Designing a nanobody against a Magnetospirillum diguanylate cyclase

The target is a response regulator receiver modulated diguanylate cyclase from Magnetospirillum.

Target sequence: MVMTDPIRILIVDDEPANIQILHAAVSPLGPVQFARSGEQALKLARANPPDVVLLDVVMPDLDGFAVTRALRADPATAGMMVVLVSGSSADADVECGLESGADDFIAKPVAPALIRQRVRLLAELAHRRR

Starting nanobody, numbered sequentially along the chain: QVQLQESGGGLVQAGGSLRLSCAASGRTDSINFMGWFRQAPGKEREFVATVYWSGGSTVYADFVKGRFTLSRDNAKNMVYLQMNSLKPEDTAVYYCGAKDLLLRRGAADFYQYWGQGTQVTVSS

The predicted pose of the binder on its target:
């Protein structure tokens, strides 16, 4: 099934420049919220549930793995599609992502066409699962 | 783009062993997970085992209970499933699956590429 509805996206990254890059890439797909911390991300995800969360791994308060685990632990957010975005694609980081319950892992720098493709794919999978 | 070919299925008595093989061809540089699912008649396709291609870590379904071992040969783009202590309830078509998504290793609907399947029949 082709996804025709706007995709609700939450971008989480403590660096404003990284948020701007991701926002430019995905804003054509639908409405975008952003958070600059893991705690803010959890608050926004509960208040205004996104379809897809683009989630930086390295953050000062809660790292992306911890945020993912918290999203999965709450039934209200457990079904959200989570893409971890990392400056490292080392196997150990991917393994941590696997243990966290995230749906995908993308290395920085993020190619705009790739992130759009993955957001569309994951949103479609989320729709099918409903 | 990615083609998967299973082999090694067949008829075996309960308690016996089989070794399944799966060869990947095509755009194999995009594969991040590869492994095995199975489907008995009238049932949904269920997870058996997968490997994270780069890191080598494996995960098994609970029903495996140490009876099956998944291994890989990165140079040949192959995965193998050594099945020991086979039981009649292991009778199913076994499918090799692969995906480029880095995570969600046990969820069949996240797998993008499938082989044709190989029949495993375990007689009592």
């Amino acid at each position: 099934m082709v996804m025709t509805d706007p995709i609700r996206i939450l971008i989480v990254d403590d660096e404003p420049a990284n948020i701007q890059i991701l926002h430019a890439a995905v804003s054509p797909l639908g409405p975008v919220q952003f958070a600059r911390s893991g705690e803010q991300a959890l608050k926004l995800a509960r208040a205004n549930p996104p379809d897809v969360v683009l989630l930086d791994v390295v953050m000062p308060d809660l790292d992306g793995f911890a945020v993912t685990r918290a999203l999965r632990a709450d039934p209200a957010t457990a079904g959200m599609m989570v893409v971890l975005v990392s400056g490292s694609s080392a196997d150990a980081d991917v393994e941590c992502g696997l243990e966290s319950g995230a749906d995908d892992f993308i290395a920085k720098p993020v190619a705009p066409a790739l992130i759009r493709q993955r957001v569309r794919l994951l949103a479609e999978l989320a729709h099918r699962r409903r | 783009q990615v083609q998967l070919q299973e082999s090694g299925g067949g008829l075996v008595q309960a308690g016996g062993s089989l070794r399944l093989s799966c060869a990947a061809s095509g755009r194999t540089d995009s594969i991040n997970f590869m492994g095995w699912f199975r489907q008995a008649p009238g049932k949904e396709r269920e997870f058996v085992a997968t490997v994270y291609w780069s890191g080598g870590s494996t995960v098994y379904a609970d029903f495996v209970k140490g009876r099956f071992t998944l291994s890989r040969d990165n140079a040949k783009n192959m995965v193998y499933l050594q099945m020991n202590s086979l039981k009649p309830e292991d009778t199913a078509v076994y499918y090799c699956g692969a995906k480029d998504l880095l995570l969600r290793r046990g969820a069949a609907d996240f797998y993008q590429y499938w082989g044709q399947g190989t029949q495993v029949t375990v007689s009592s």

Every structure and outcome here is a computed prediction, and none comes from a binding measurement.

What happens when the starting binder takes D29F in CDR1 and L102I in CDR3? Predicted binding is reduced. Binder D29 has no steady contact, while L102 lies against target F105 and makes a backbone hydrogen bond to target D104. The variant cannot be placed reliably on the target, so its contacts are unknown and neither swap can be singled out. The start remains the running best.

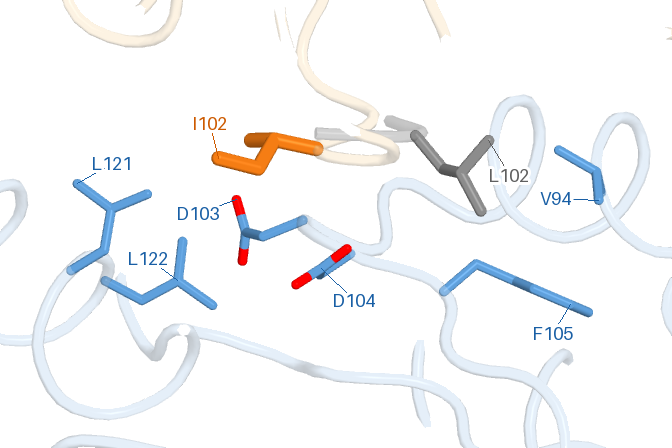
L102I is shown near target D103, D104 and F105, with the old side chain gray, the new one orange and target residues blue. The close-ups each come from a single predicted structure, whose polar contacts are dashed; the text counts only contacts that most of the models share.

How does the binder fare with N32G in CDR1 and D109S in CDR3? The pair is expected to hurt. Binder N32 has no lasting contact, but D109 forms a salt bridge with target R129, which neutral serine cannot replace. That loss is a plausible cause, although the variant's pose is uncertain and glycine could also loosen CDR1.

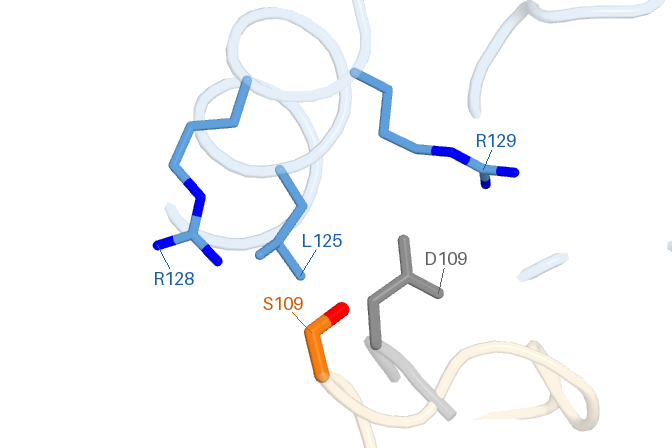
D109S is shown with target L125, R128 and R129.

What do S54N and S57T do in CDR2? The modelled interaction gets weaker. Binder S54 hydrogen bonds to target D91 and S57 to target E95, two acids on a helix. Both replacements can still donate hydrogen bonds, so their extra bulk may be the difficulty, but no dependable pose emerges to show it.

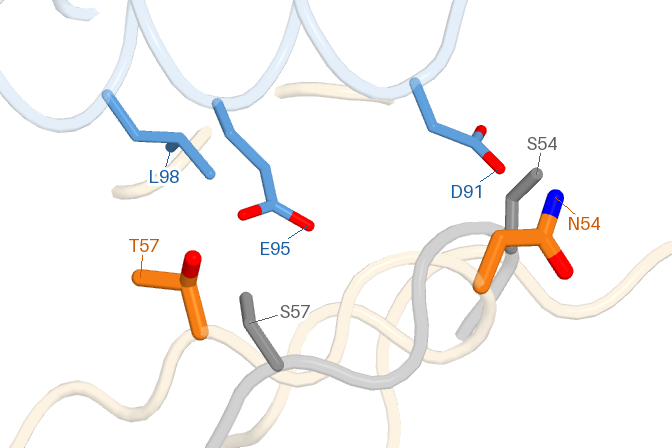
S54N and S57T are shown with target D91, E95 and L98.

What follows from F33A in CDR1 together with L103Q in CDR3? This step is predicted to be severely damaging. Binder F33 rests on target L98, and binder L103 nestles among target G97, L98 and A102 through F105. Shrinking one side chain and making the other polar probably weakens the hydrophobic cover over target L98, though the variant has no settled pose.

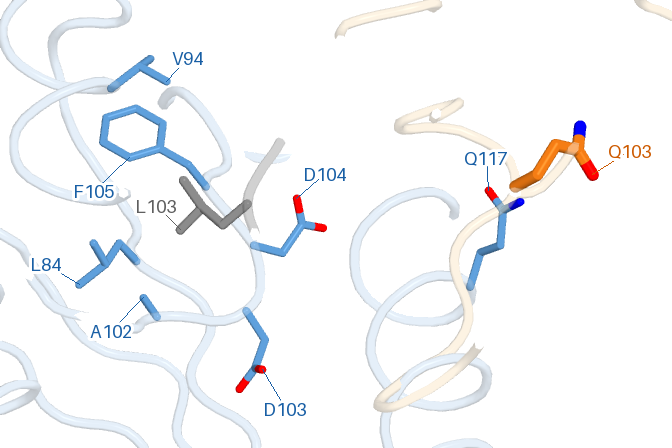
L103Q is overlaid on the earlier design's pose, near target V94, A102, D103, D104 and F105.

How do L103P and F110Y, both in CDR3, affect the design? Predicted binding is greatly reduced. Binder L103 sits by the target's A102–D103 loop, and F110 lies against target M81, D103, L122, L125 and R129. Proline restricts the backbone and removes its amide hydrogen, while tyrosine adds a hydroxyl. Either could matter, and the model offers no reliable placement to decide between them.

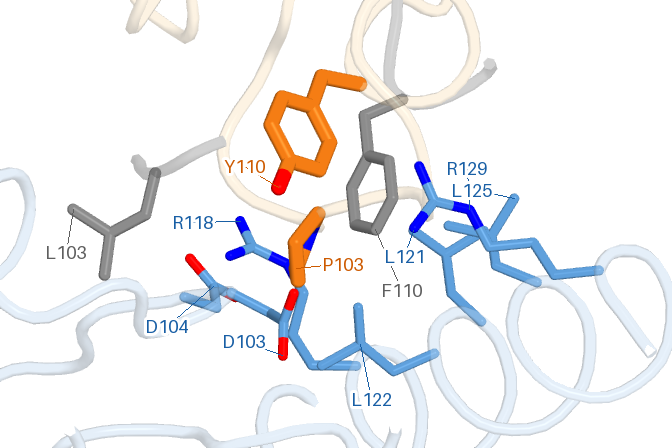
L103P and F110Y are overlaid on the earlier design's pose, near target D103, D104, L122, L125 and R129.

What is the effect of R105M alone in CDR3? It is expected to hurt. Binder R105 forms a salt bridge with target E95 and leans on target L98. Methionine keeps a long, greasy chain but has no charge, which suggests that the charge is useful beside this acidic helix. The variant's own contacts are unresolved.

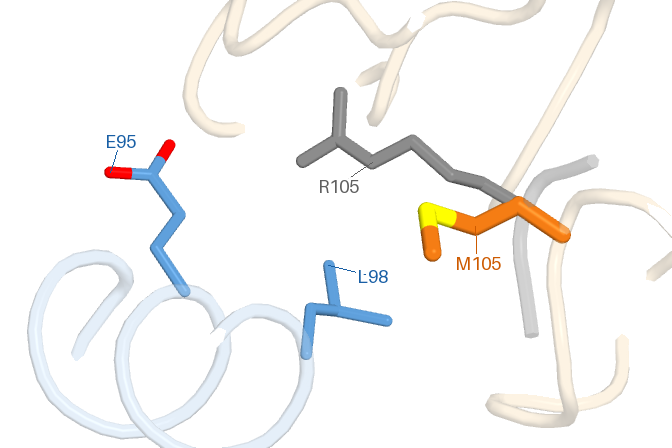
R105M is shown with target E95 and L98.

What comes of pairing G55A in CDR2 with F110M in CDR3? The modelled interaction weakens. Binder G55 only grazes target D91 and E95, whereas F110 covers the patch around target M81, L122 and L125. A flexible methionine may cover it less well than a flat ring, or alanine may strain the CDR2 turn. With the pose in doubt, both explanations stay open.

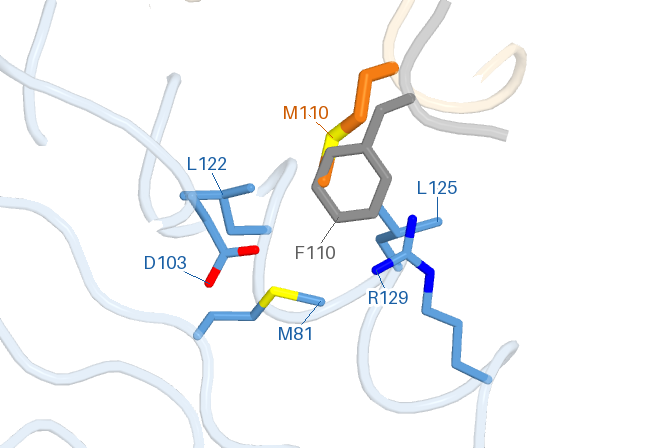
F110M is shown with target M81, D103, L122, L125 and R129.

How does S54R play out in CDR2? Predicted binding is reduced. Arginine could in principle turn the hydrogen bond between binder S54 and target D91 into a salt bridge, but the model finds no convincing arrangement. Together with the earlier step containing S54N, this hints that a small side chain fits best here.

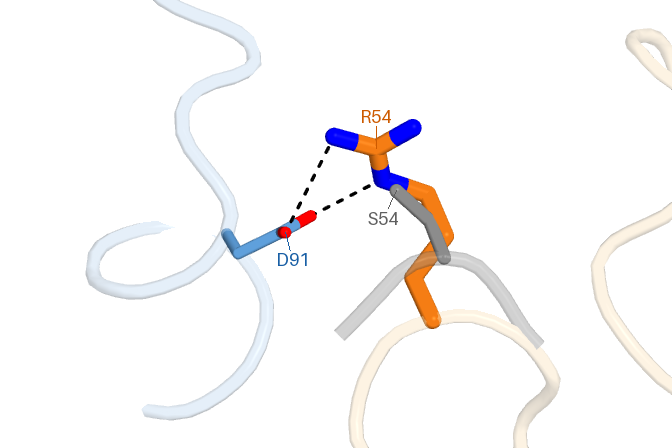
S54R is shown with target D91.

What does S57I do in the same loop? It is predicted to be damaging. The hydroxyl of binder S57 hydrogen bonds to target E95, and isoleucine offers that acid only a branched hydrocarbon. The lost bond or the added bulk may be responsible, though the variant's position is too uncertain to check.

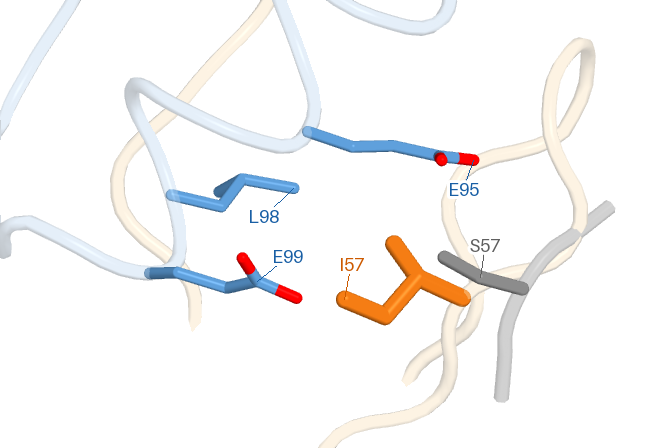
S57I is shown with target E95, L98 and E99.

What happens with F33Y in CDR1? The modelled interaction gets weaker. Binder F33 meets target L98, and tyrosine keeps the ring while adding a hydroxyl. That polar group may sit poorly in nonpolar surroundings, but there is no trustworthy pose to confirm it. The starting design is still the running best.

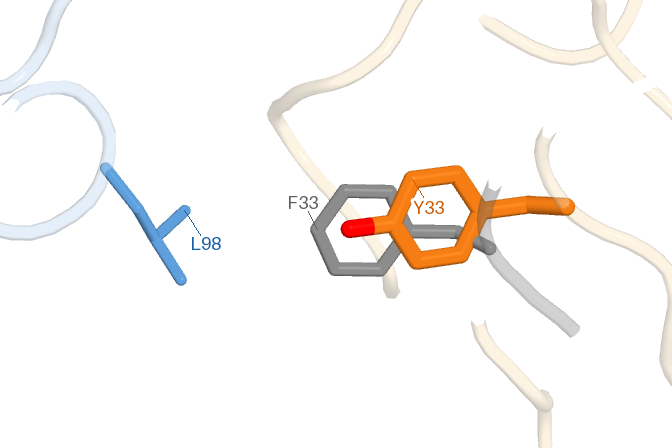
F33Y is shown with target L98.

What results from G55K in CDR2 combined with L103G in CDR3? Predicted binding is improved, and both swaps enter the running best. Binder K55 reaches target E95 and forms a salt bridge, where glycine only brushed the helix. Binder G103 gives up leucine's broad side-chain contact, but its backbone and that of binder L102 now hydrogen bond to the backbone of target D103.

Binder L101 also gains contact with target L122, and binder L102 with target V94, while binder Y52 loses its hold on target D91 and V94. Glycine may let CDR3 lie closer to the target's loop, although this step cannot divide the credit between the swaps.

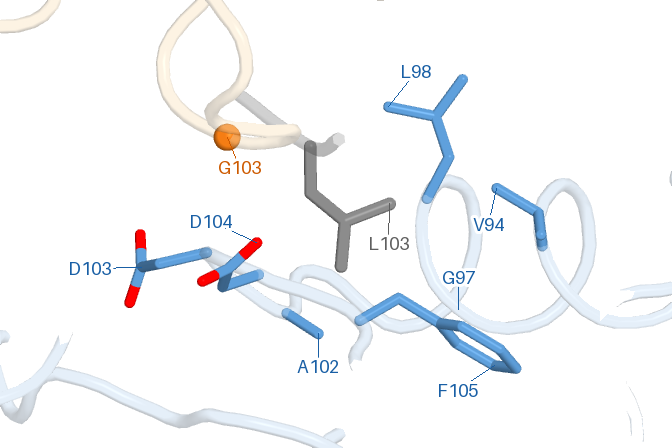
L103G is shown with target V94, G97, L98 and A102 through F105.

How does this running best respond to D29F and F110Y? Predicted binding falls sharply. Binder D29 still has no steady partner, and F110 lies against target M81, L125 and R129. The variant cannot be positioned with confidence, so contacts do not explain the drop or show which swap causes it.

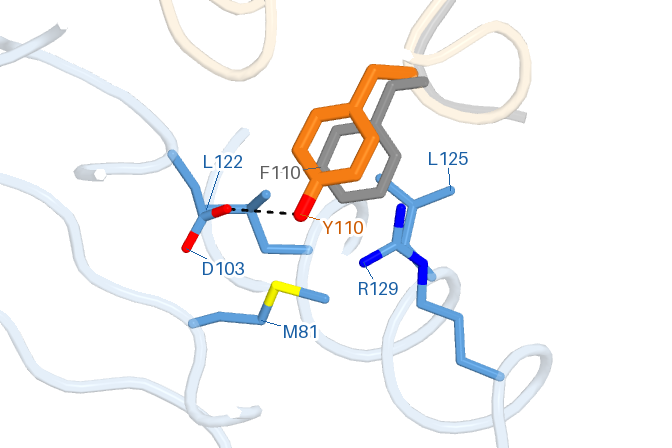
F110Y is shown with target M81, D103, L122, L125 and R129.

What about L102I with D109S? The combination is expected to hurt badly. Binder L102 touches target V94, L98 and D104 and bonds to the backbone of target D103. Binder D109 rests on target L125 and pairs with target R129. Serine forfeits that charge pairing, but the pose is unresolved and the part played by isoleucine is unknown.

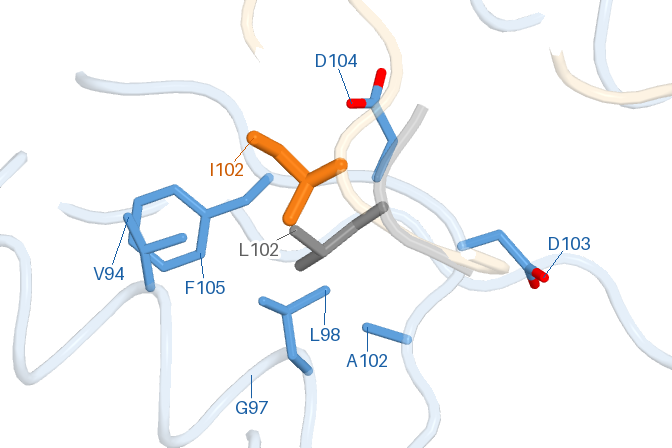
L102I is shown with target V94, G97, L98 and A102 through F105.

What happens when K55G restores the original glycine alongside F110Y? The modelled interaction gets stronger, and this becomes the running best, differing from the start by L103G and F110Y. Binder position 55 loses its salt bridge to target E95, but binder Y52 regains its hydrogen bond to target D91 and its contact with V94, and binder S57 bonds to target E95. Binder Y110 stays against target L125 and R129 while leaving M81.

The backbone-to-backbone bonds with target D103 disappear, as does a close approach between binder R104 and the like-charged target R72. A better seated CDR2 may account for the gain, though neither swap is tested alone.

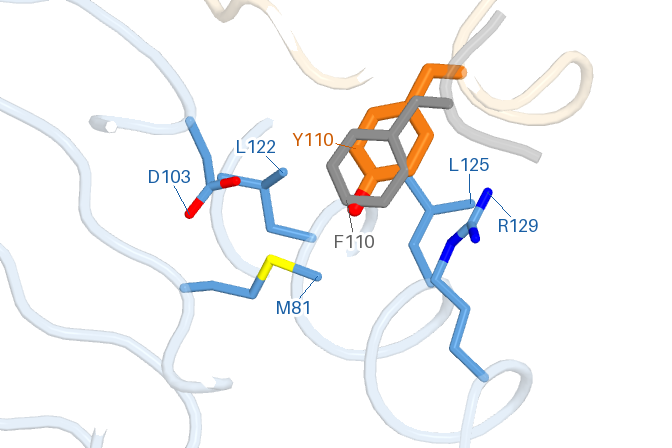
F110Y is shown amid target M81, D103, L122, L125 and R129.

What does D109S do by itself? Predicted binding is reduced. Binder D109 lies on target L125 and forms a salt bridge with target R129, whereas S109 keeps only a faint touch on L125. This isolated swap points to the value of an acid here, and agrees with both earlier steps that included it.

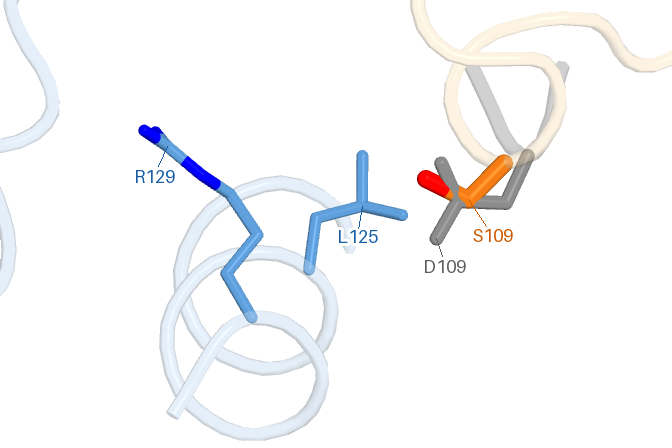
D109S is shown with target L125 and R129.

How do G55A and R105K fare together? They are predicted to be highly damaging. Binder G55 skims target D91 and E95, while binder R105 now forms a salt bridge with target D103 and lies near target R72. Lysine keeps the charge but lacks arginine's broad hydrogen-bonding head, and alanine limits backbone freedom. No reliable pose shows which matters more.

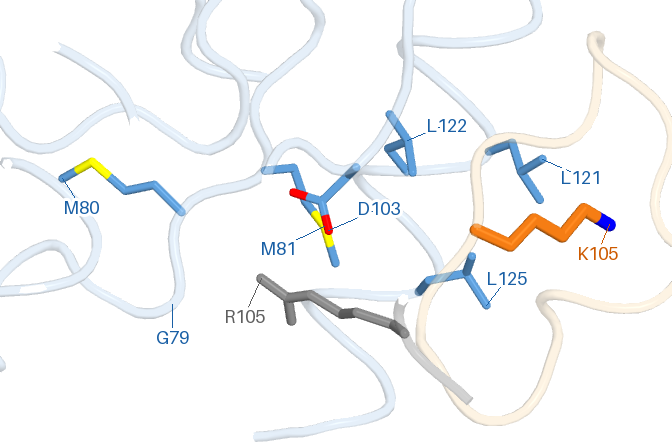
R105K is overlaid on the earlier design's pose, near target M81, D103, L121, L122 and L125.

What is the outcome of L102F? The modelled interaction weakens. Like leucine, binder F102 touches target V94 and F105 and makes a backbone hydrogen bond to target D104, but it no longer packs against D104. Binder Y52 slips off target E95 and L98. Binder R104 trades its salt bridge with target E95 for one with D103, coming close to the like-charged target R72. The larger ring seems to shift its neighbors, at a cost that a restored backbone bond between binder G103 and target D103 does not repay.

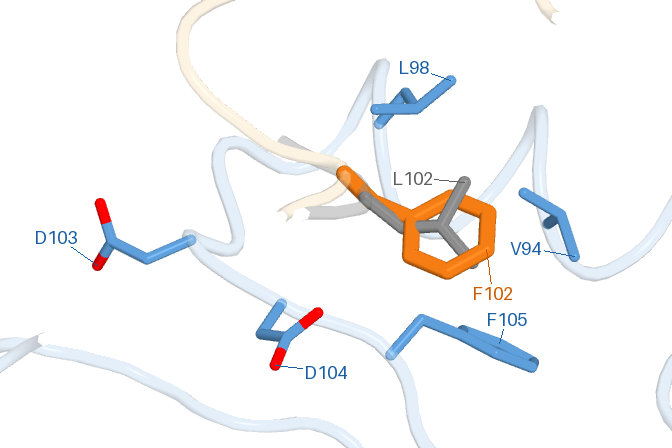
L102F is shown with target V94, L98, D103, D104 and F105.

What is the outcome of L102I on its own? It is predicted to be advantageous and joins the running best. Binder I102 keeps contact with target D104 and F105 and exchanges target V94 for G97 and L98, which binder L103 covered at the start. Its backbone bond moves from target D104 to the backbone of D103, where binder G103 bonds too.

Binder R105 gains contact with target L98 as binder Y52 loses it, and binder L101 leaves target R118. Binder R104 loses its bridge to target E95 and approaches the like-charged target R129. Isoleucine's branched shape may suit the space left by L103G. Its earlier appearances, both with reduced predicted binding, involved other backgrounds and a second swap.

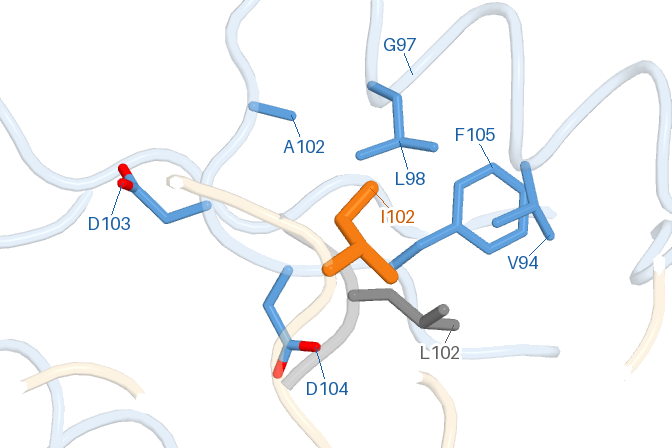
L102I is shown among target V94, G97, L98 and A102 through F105.

The overall best design carries L102I, L103G and F110Y. Its predicted binding is greatly improved over the start, and its interface is modelled with confidence.

Final sequence: QVQLQESGGGLVQAGGSLRLSCAASGRTDSINFMGWFRQAPGKEREFVATVYWSGGSTVYADFVKGRFTLSRDNAKNMVYLQMNSLKPEDTAVYYCGAKDLIGRRGAADYYQYWGQGTQVTVSS

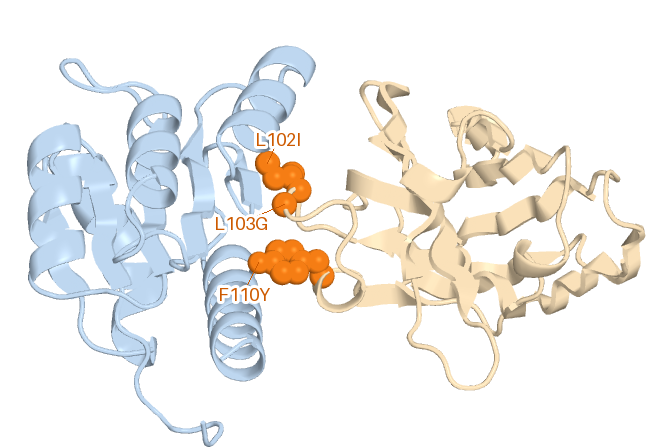
The whole final complex is shown with the target pale blue, the binder pale orange and the side chains that differ from the start as orange spheres.

The predictions favor a binder whose CDR3 lies closely along the target's loop and strand at D103 to F105. Isoleucine at binder position 102 covers target G97, L98, D104 and F105, glycine follows at 103, and both bond to the backbone of target D103. Binder L101 supplies a hydrophobic side chain for target L121 and L122, with binder Q112 also touching L121. Binder Y110 rests on target L125 and hydrogen bonds to target D103, although its benefit is never isolated.

Around this core, the predictions favor an acid at binder 109 facing target R129, and arginine at binder 105, which ends up on target L98 and paired with E99. In CDR2, they favor Y52 and a small S54 as hydrogen-bond donors to target D91. Binder F33, G55 and S57 are best kept, even without steady contacts in the final model.

They disfavor removing the charge at binder 105 or 109, arginine at 54, isoleucine at 57, tyrosine at 33 and phenylalanine at 102. Glutamine or proline at 103, alanine at 55 and phenylalanine at 29 appear only in pairs with reduced predicted binding, so the case against each is less certain.